# Designing an antibody Fv against a DUF1707 protein

Our target is a DUF1707 domain-containing protein from Nocardioidaceae: MTDMNQDNARTEALQRVVERVTSWQETATEGTIHDELDKGLREAGITLTEAQRDQVAEDISEGREVDVASLGASDEGGPA

Here is our starting Fv, numbered sequentially along each chain: VH: EVTLKESGPALVKPTQTLTLTCTFSGFSLSAPNALAGWIRQPPGKALEWLANIYRSDLKDYNPSLKNRLTISKDTSKNQVVLTMTNMDPVDTATYYCARISFSFRLVWGQGTMVTVSS VL: DIQMTQSPSSLSASVGDRVTITCLASEDIDGYLAWYQQKPGKAPKLLIYAASTLQSGVPSRFSGSGSGTDYTLTISSLQPEDFATYYCQQGDSYPFTFGGGTKVEIK

Folding the sequences together gives this model.
Amino acid sequence: MTDMNQDNARTEALQRVVERVTSWQETATEGTIHDELDKGLREAGITLTEAQRDQVAEDISEGREVDVASLGASDEGGPA
Amino acid sequence: EVTLKESGPALVKPTQTLTLTCTFSGFSLSAPNALAGWIRQPPGKALEWLANIYRSDLKDYNPSLKNRLTISKDTSKNQVVLTMTNMDPVDTATYYCARISFSFRLVWGQGTMVTVSS
Amino acid sequence: DIQMTQSPSSLSASVGDRVTITCLASEDIDGYLAWYQQKPGKAPKLLIYAASTLQSGVPSRFSGSGSGTDYTLTISSLQPEDFATYYCQQGDSYPFTFGGGTKVEIK
């Protein structure tokens, strides 16, 4: 079980990544959003499953809100 | 068309707290890409990033100033507020608010000059 | 923190000269670099973002290039309105940092 302080820090880092990538949303292709998301996750040392990452990228591309808290509960993907 | 306007005192005495307000027009702080911040520039010197605030209300601060800075927002007024404690003459600068958009480029307000002197 | 080293700190040039300003990042910033022009008493004006993309309304004599840690702003033929101070800014990671500036003065 992950330490609650580490979970909060991870959630905040993920939220920052999502919002940085969202700043591209109005001018970028979905491919660019995928690339920027992958870069941000790697730089933050955050692992998401492929399904989670694809869903996040799609949500950003479509202008939908990303529920970052729900992604912390599924942090069982491969190495960052 | 996005515009930003800074407001606050032009003169502050040493040790006092500075409060600056940035009002946005043409852009909602409730938007998904609502990332905003503050930068300052002492006369004749380089630009210095101070803080930014995310749509989610997460905040980043310049580490050298973190203990003196507070950034907040009021989405109902479409405003971002910067508070800086314990002002000193070296803090004399033009203070700019900015919207941070794609590629982390900045859209700047006009700036407000703040002088710190007795 | 990513340090941005900008050179030269100042230069003197004549109208019509080709001007080159360089910006060196202390680590790879993956093209997340912007160039700003600032005249006295005015807010900085964006010229170039994403290293090489010209902002709308900026004259084509301005161009940007570079990758990794090394970036360059070029003014192909200096005009009277180009005498200003120029700054680079990295947008790769917090804290966002600026170069020290290059003052372009009339010779």

Every structure and outcome we discuss is a computer prediction, with no laboratory measurement behind it.

## The heavy-chain loops at the target's E19 and T22

We begin with heavy-chain S56T + light-chain D92S. The serine touches target Q15 and hydrogen-bonds to E19, while the aspartate forms a salt bridge with target K39. The pair is predicted to be deleterious. No reliable complex emerges, so contacts cannot tell us which mutation is responsible.

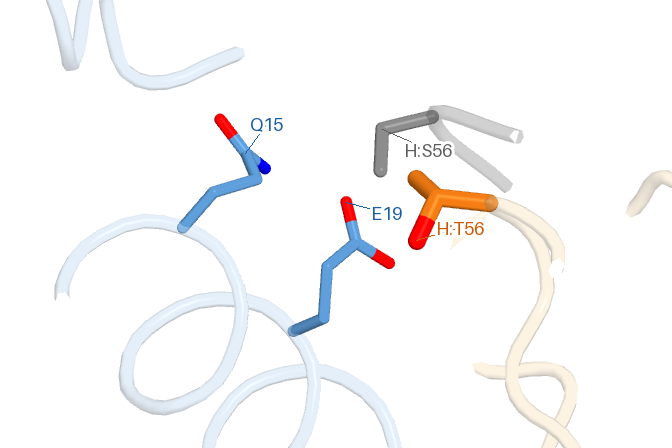
Heavy-chain S56T beside target Q15 and E19, with the old side chain gray, the new one orange and target residues blue. Here and below, any dashes link polar atoms that lie close in one sampled model; the text follows the consensus of the predictions, so the two can differ.

Back at the starting design, consider heavy-chain N33H+Y54D. The asparagine touches target T22 and hydrogen-bonds to E26, and the tyrosine lies against target R16 and E19. We get a poorer predicted binder, with no trustworthy placement. Perhaps aspartate both sacrifices the ring's packing and repels target E19.

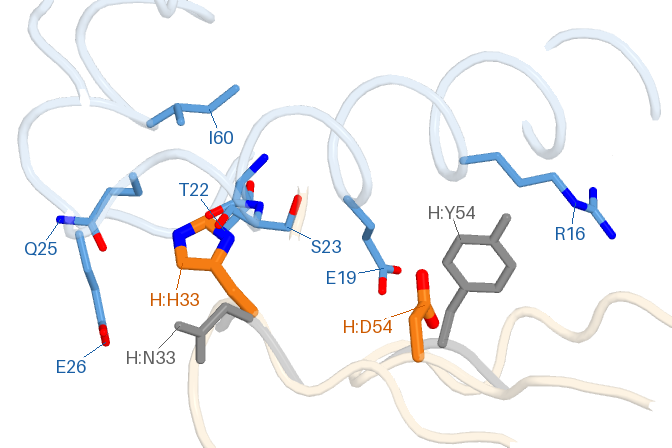
Heavy-chain N33H+Y54D, overlaid on the earlier pose, near target R16, E19, T22 and E26.

Heavy-chain N33V+S56Y replaces that same asparagine and the serine bonded to target E19. This is predicted to be deleterious, and the binding geometry is uncertain. Valine's side chain cannot hydrogen-bond, and tyrosine may be too large for the serine's place.

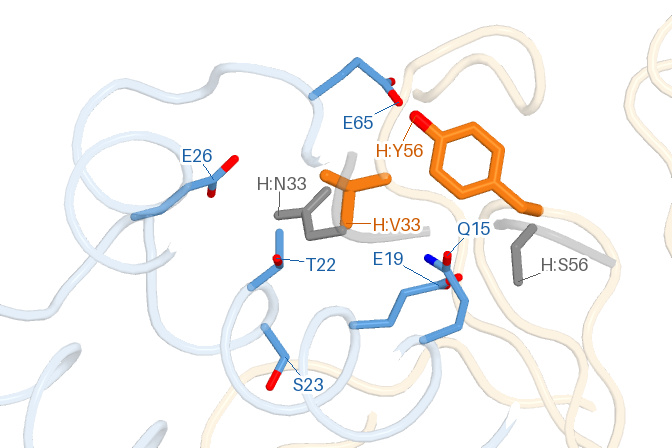
Heavy-chain N33V+S56Y, overlaid on the earlier pose, near target Q15, E19, T22 and E26.

What about heavy-chain R55E+S103F? The arginine has a backbone hydrogen bond with target E19 and a salt bridge with E65, and the serine rests on target W24. The design is a poorer predicted binder and cannot be placed reliably. Putting glutamate beside the target's glutamates is a plausible cause.

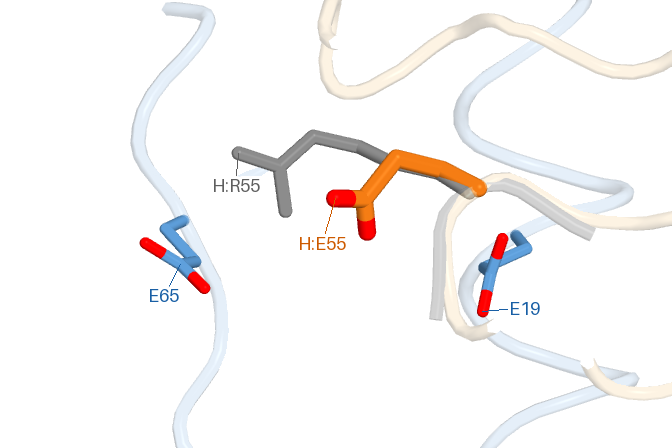
Heavy-chain R55E beside target E19 and E65.

## Along the target helix, from E12 to W24

Heavy-chain F102L+F104A replaces the rings lying against target W24 and R20, respectively. The predicted effect is neutral, so we keep the starting design. Leucine still meets target W24, while alanine makes no lasting contact. Neither ring seems indispensable in this setting.

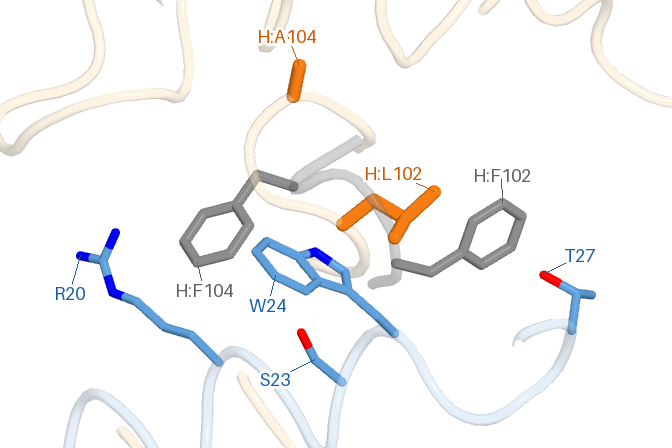
Heavy-chain F102L+F104A near target R20 and W24.

In heavy-chain N33L+L58F, we change the asparagine at target T22 and E26 and the leucine lying across target E12, Q15 and R16. The combination is predicted to be deleterious, leaving no dependable view of the interface. Lost polarity at the first position or added bulk at the second could be responsible.

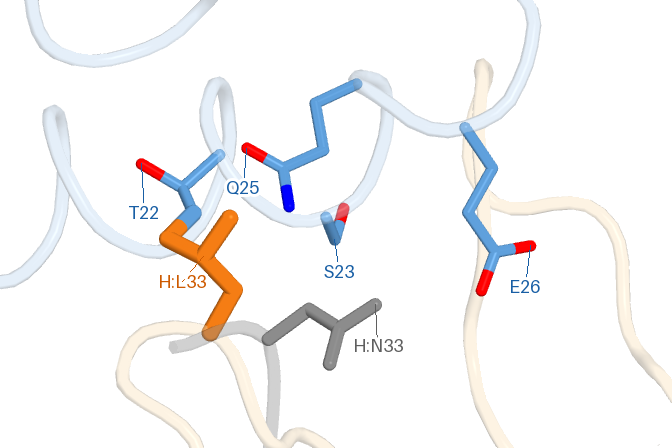
Heavy-chain N33L near target T22, Q25 and E26.

Next comes heavy-chain S56D + light-chain I29S. The serine bonds to target E19, whereas the isoleucine only grazes target K39. This is a poorer predicted binder, with an uncertain pose. Aspartate may repel target E19, although charge cannot explain the earlier threonine and tyrosine designs. A close fit around serine might account for all three.

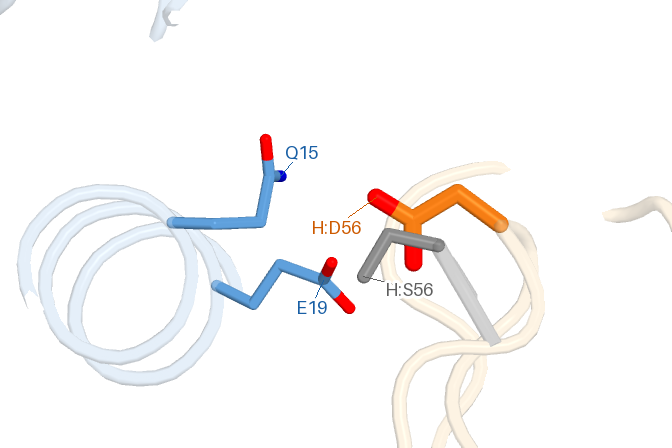
Heavy-chain S56D, overlaid on the earlier pose, beside target Q15 and E19.

## The charged patches at the target's K39 and R16

Take heavy-chain S103I + light-chain D92K. The serine touches target W24, and the aspartate pairs with target K39 while sitting close to the like-charged E43. Together the mutations are predicted to be deleterious. No clear pose results, but repulsion from target K39 could outweigh any attraction to E43, and the branched isoleucine may also fit poorly.

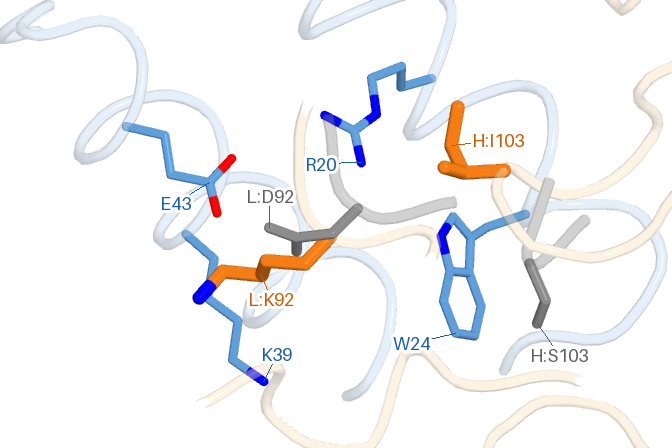
Heavy-chain S103I + light-chain D92K near target W24, K39 and E43.

Heavy-chain N33K+D60Y changes the asparagine bonded to target E26 and the aspartate paired with target R16. The result is a poorer predicted binder whose position is unresolved. Tyrosine cannot supply the charge for that salt bridge, which may be part of the cost.

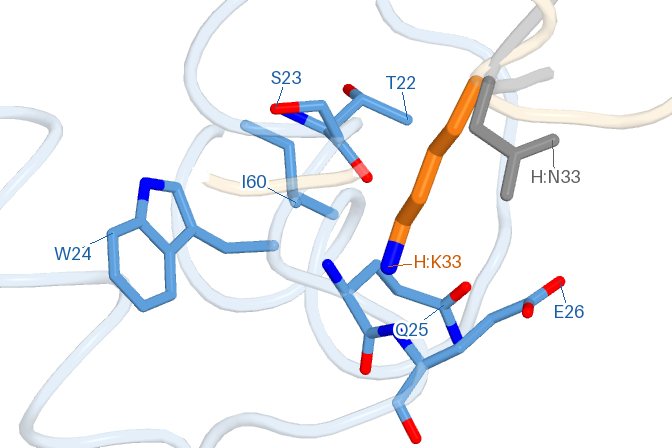
Heavy-chain N33K, overlaid on the earlier pose, near target T22, Q25 and E26.

With heavy-chain S56G+L58E, we alter the serine at target E19 and the leucine across target E12, Q15 and R16. The predicted effect is deleterious, with no credible complex to inspect. Glycine removes a hydroxyl and glutamate brings negative charge toward target E12, so either could be at fault.

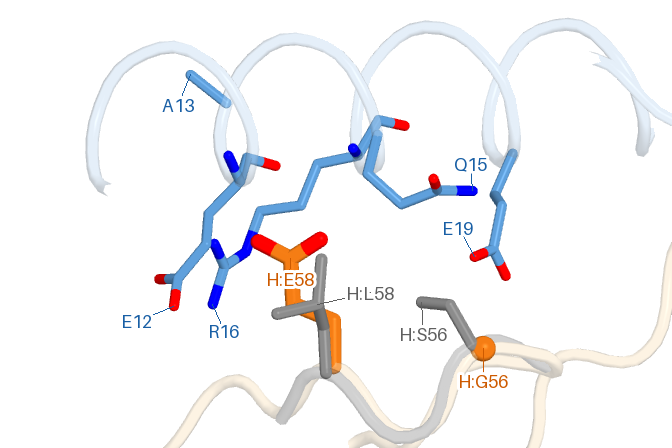
Heavy-chain S56G+L58E, overlaid on the earlier pose, near target E12, Q15, R16 and E19.

Now consider heavy-chain P32S + light-chain D92E. The proline brushes target T22 and G63, and the aspartate pairs with target K39. This design is predicted to be neutral. Serine hydrogen-bonds to target Q25 and glutamate keeps the salt bridge, but light-chain D30 loses its own bridge to target K39. The gain and loss may cancel.

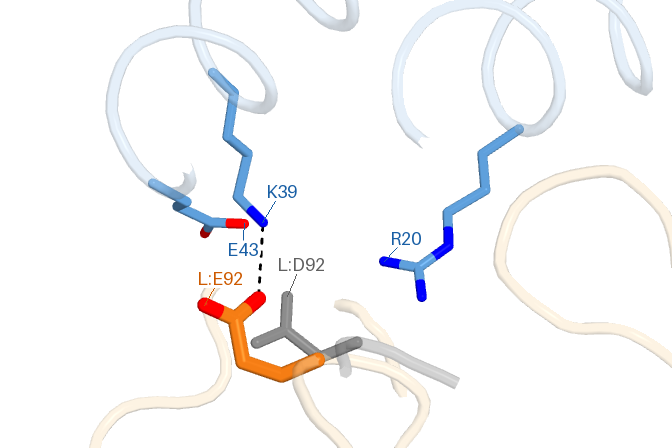
Light-chain D92E near target R20, K39 and E43.

## Around the target's S23 and W24

The starting Fv is still the best design so far as we try heavy-chain S103M + light-chain Y32K. Both old residues touch target W24, and the tyrosine also lies against target E36 and K39, hydrogen-bonding to E36. The prediction is neutral, and neither mutation is kept. Methionine only skims target W24. Lysine forms a salt bridge with target E36, perhaps offset by the nearby positive charge of target K39.

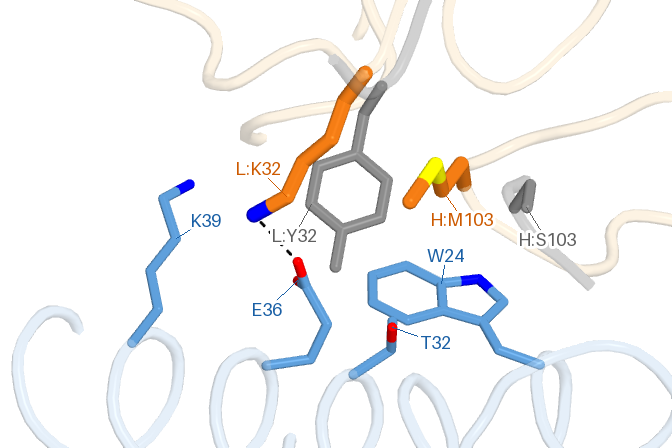
Heavy-chain S103M + light-chain Y32K near target W24, E36 and K39, with the old binder overlaid on the new pose.

Heavy-chain F104H + light-chain F96W changes a ring that rests on target R20 and another with no consistent target contact. The pair is predicted to be beneficial, and we carry both forward.

Histidine now lies against target W24, which light-chain Y32 no longer does. Heavy-chain L35 meets target S23, heavy-chain S101 hydrogen-bonds to that residue's backbone, and heavy-chain F102 reaches target V21. The new tryptophan still has no lasting contact. The loops seem to settle more closely around the helix, though we cannot say which mutation drives this.

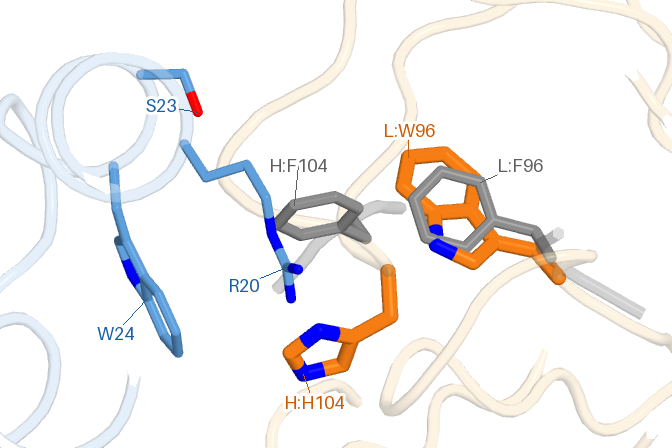
Heavy-chain F104H + light-chain F96W near target R20, S23 and W24.

On that background we add heavy-chain N33Q+S101Q. Here the asparagine touches target T22 and S23 and bonds to E26, while the serine bonds to the backbone of target S23 and touches W24. This is a far better predicted binder, and it becomes the best design so far.

Heavy-chain Q33 stays against target T22 but hydrogen-bonds to Q25 instead. Heavy-chain Q101 gives up the backbone bond and nestles against target S23 and W24. Glutamine is longer than either old residue yet still polar, so its reach may suit this end of the helix. The credit belongs to the pair.

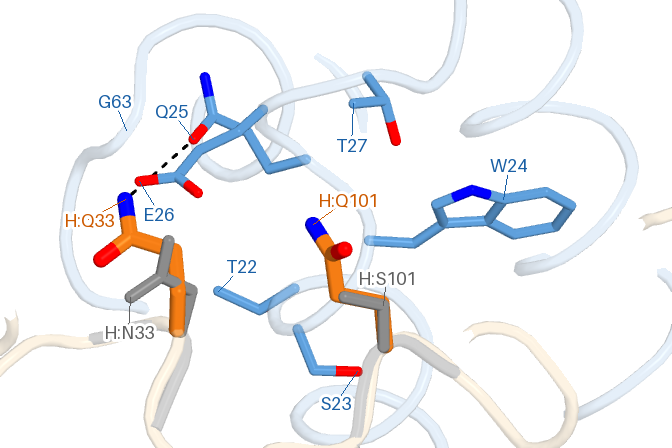
Heavy-chain N33Q+S101Q near target T22, S23, W24, Q25 and E26.

## CDR-H2 at the target's E19 and E65

From there, we make heavy-chain Y54R+R55Y. The tyrosine now covers target R16, E19 and R20 and hydrogen-bonds to R20, while the arginine still engages target E19 and E65. The swap is predicted to be strongly deleterious, with no reliable pose. It probably moves positive charge away from target E65 and toward the target's arginines.

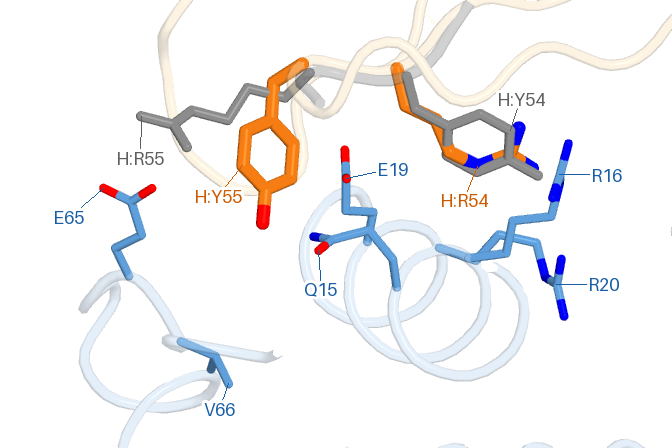
Heavy-chain Y54R+R55Y, overlaid on the earlier pose, near target R16, E19, R20 and E65.

Returning to the best design so far, heavy-chain L35D+R55N replaces the leucine against target S23 and the arginine paired with target E65. We obtain a much poorer predicted binder, whose placement is uncertain. Asparagine cannot form the salt bridge, and tucking a charge into the leucine's place may be costly too.

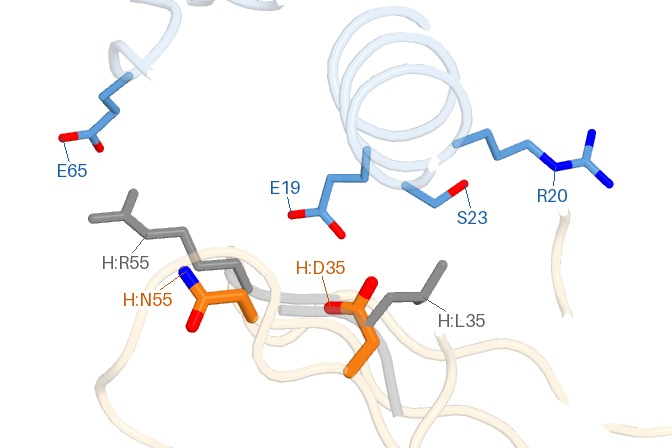
Heavy-chain L35D+R55N near target E19, S23 and E65.

## The whole interface

The best design overall carries heavy-chain N33Q+S101Q+F104H and light-chain F96W. It is a far better predicted binder than the start, although confidence in its modelled interface is only moderate.

Here is its sequence: VH: EVTLKESGPALVKPTQTLTLTCTFSGFSLSAPQALAGWIRQPPGKALEWLANIYRSDLKDYNPSLKNRLTISKDTSKNQVVLTMTNMDPVDTATYYCARIQFSHRLVWGQGTMVTVSS VL: DIQMTQSPSSLSASVGDRVTITCLASEDIDGYLAWYQQKPGKAPKLLIYAASTLQSGVPSRFSGSGSGTDYTLTISSLQPEDFATYYCQQGDSYPWTFGGGTKVEIK

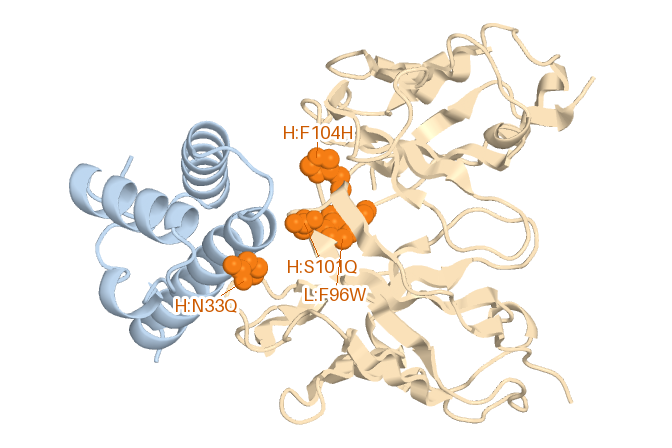
The final complex, with the target pale blue, the binder pale orange and side chains that differ from the start as orange spheres.

So what does this target want? Around its T22 to Q25 stretch, the predictions favor polar side chains large enough to pack: glutamines at heavy-chain 33 and 101, and histidine at 104, accompanied by light-chain W96. Heavy-chain L35 and F102 supply hydrophobic contact alongside them.

The predictions also favor preserving CDR-H2, with aromatic Y54, small hydrogen-bonding S56 and aliphatic L58 along the target helix. Complementary charges complete the site: heavy-chain R55, D60 and R99 pair with target E65, R16 and E26, respectively, and light-chain D30 pairs with target K39.

Because mutations always come in pairs, single-position lessons remain inferences. Still, the predictions argue against adding acidic residues near target E12, E19 or E65, replacing heavy-chain R55 or S56, or reversing the charge at light-chain 92.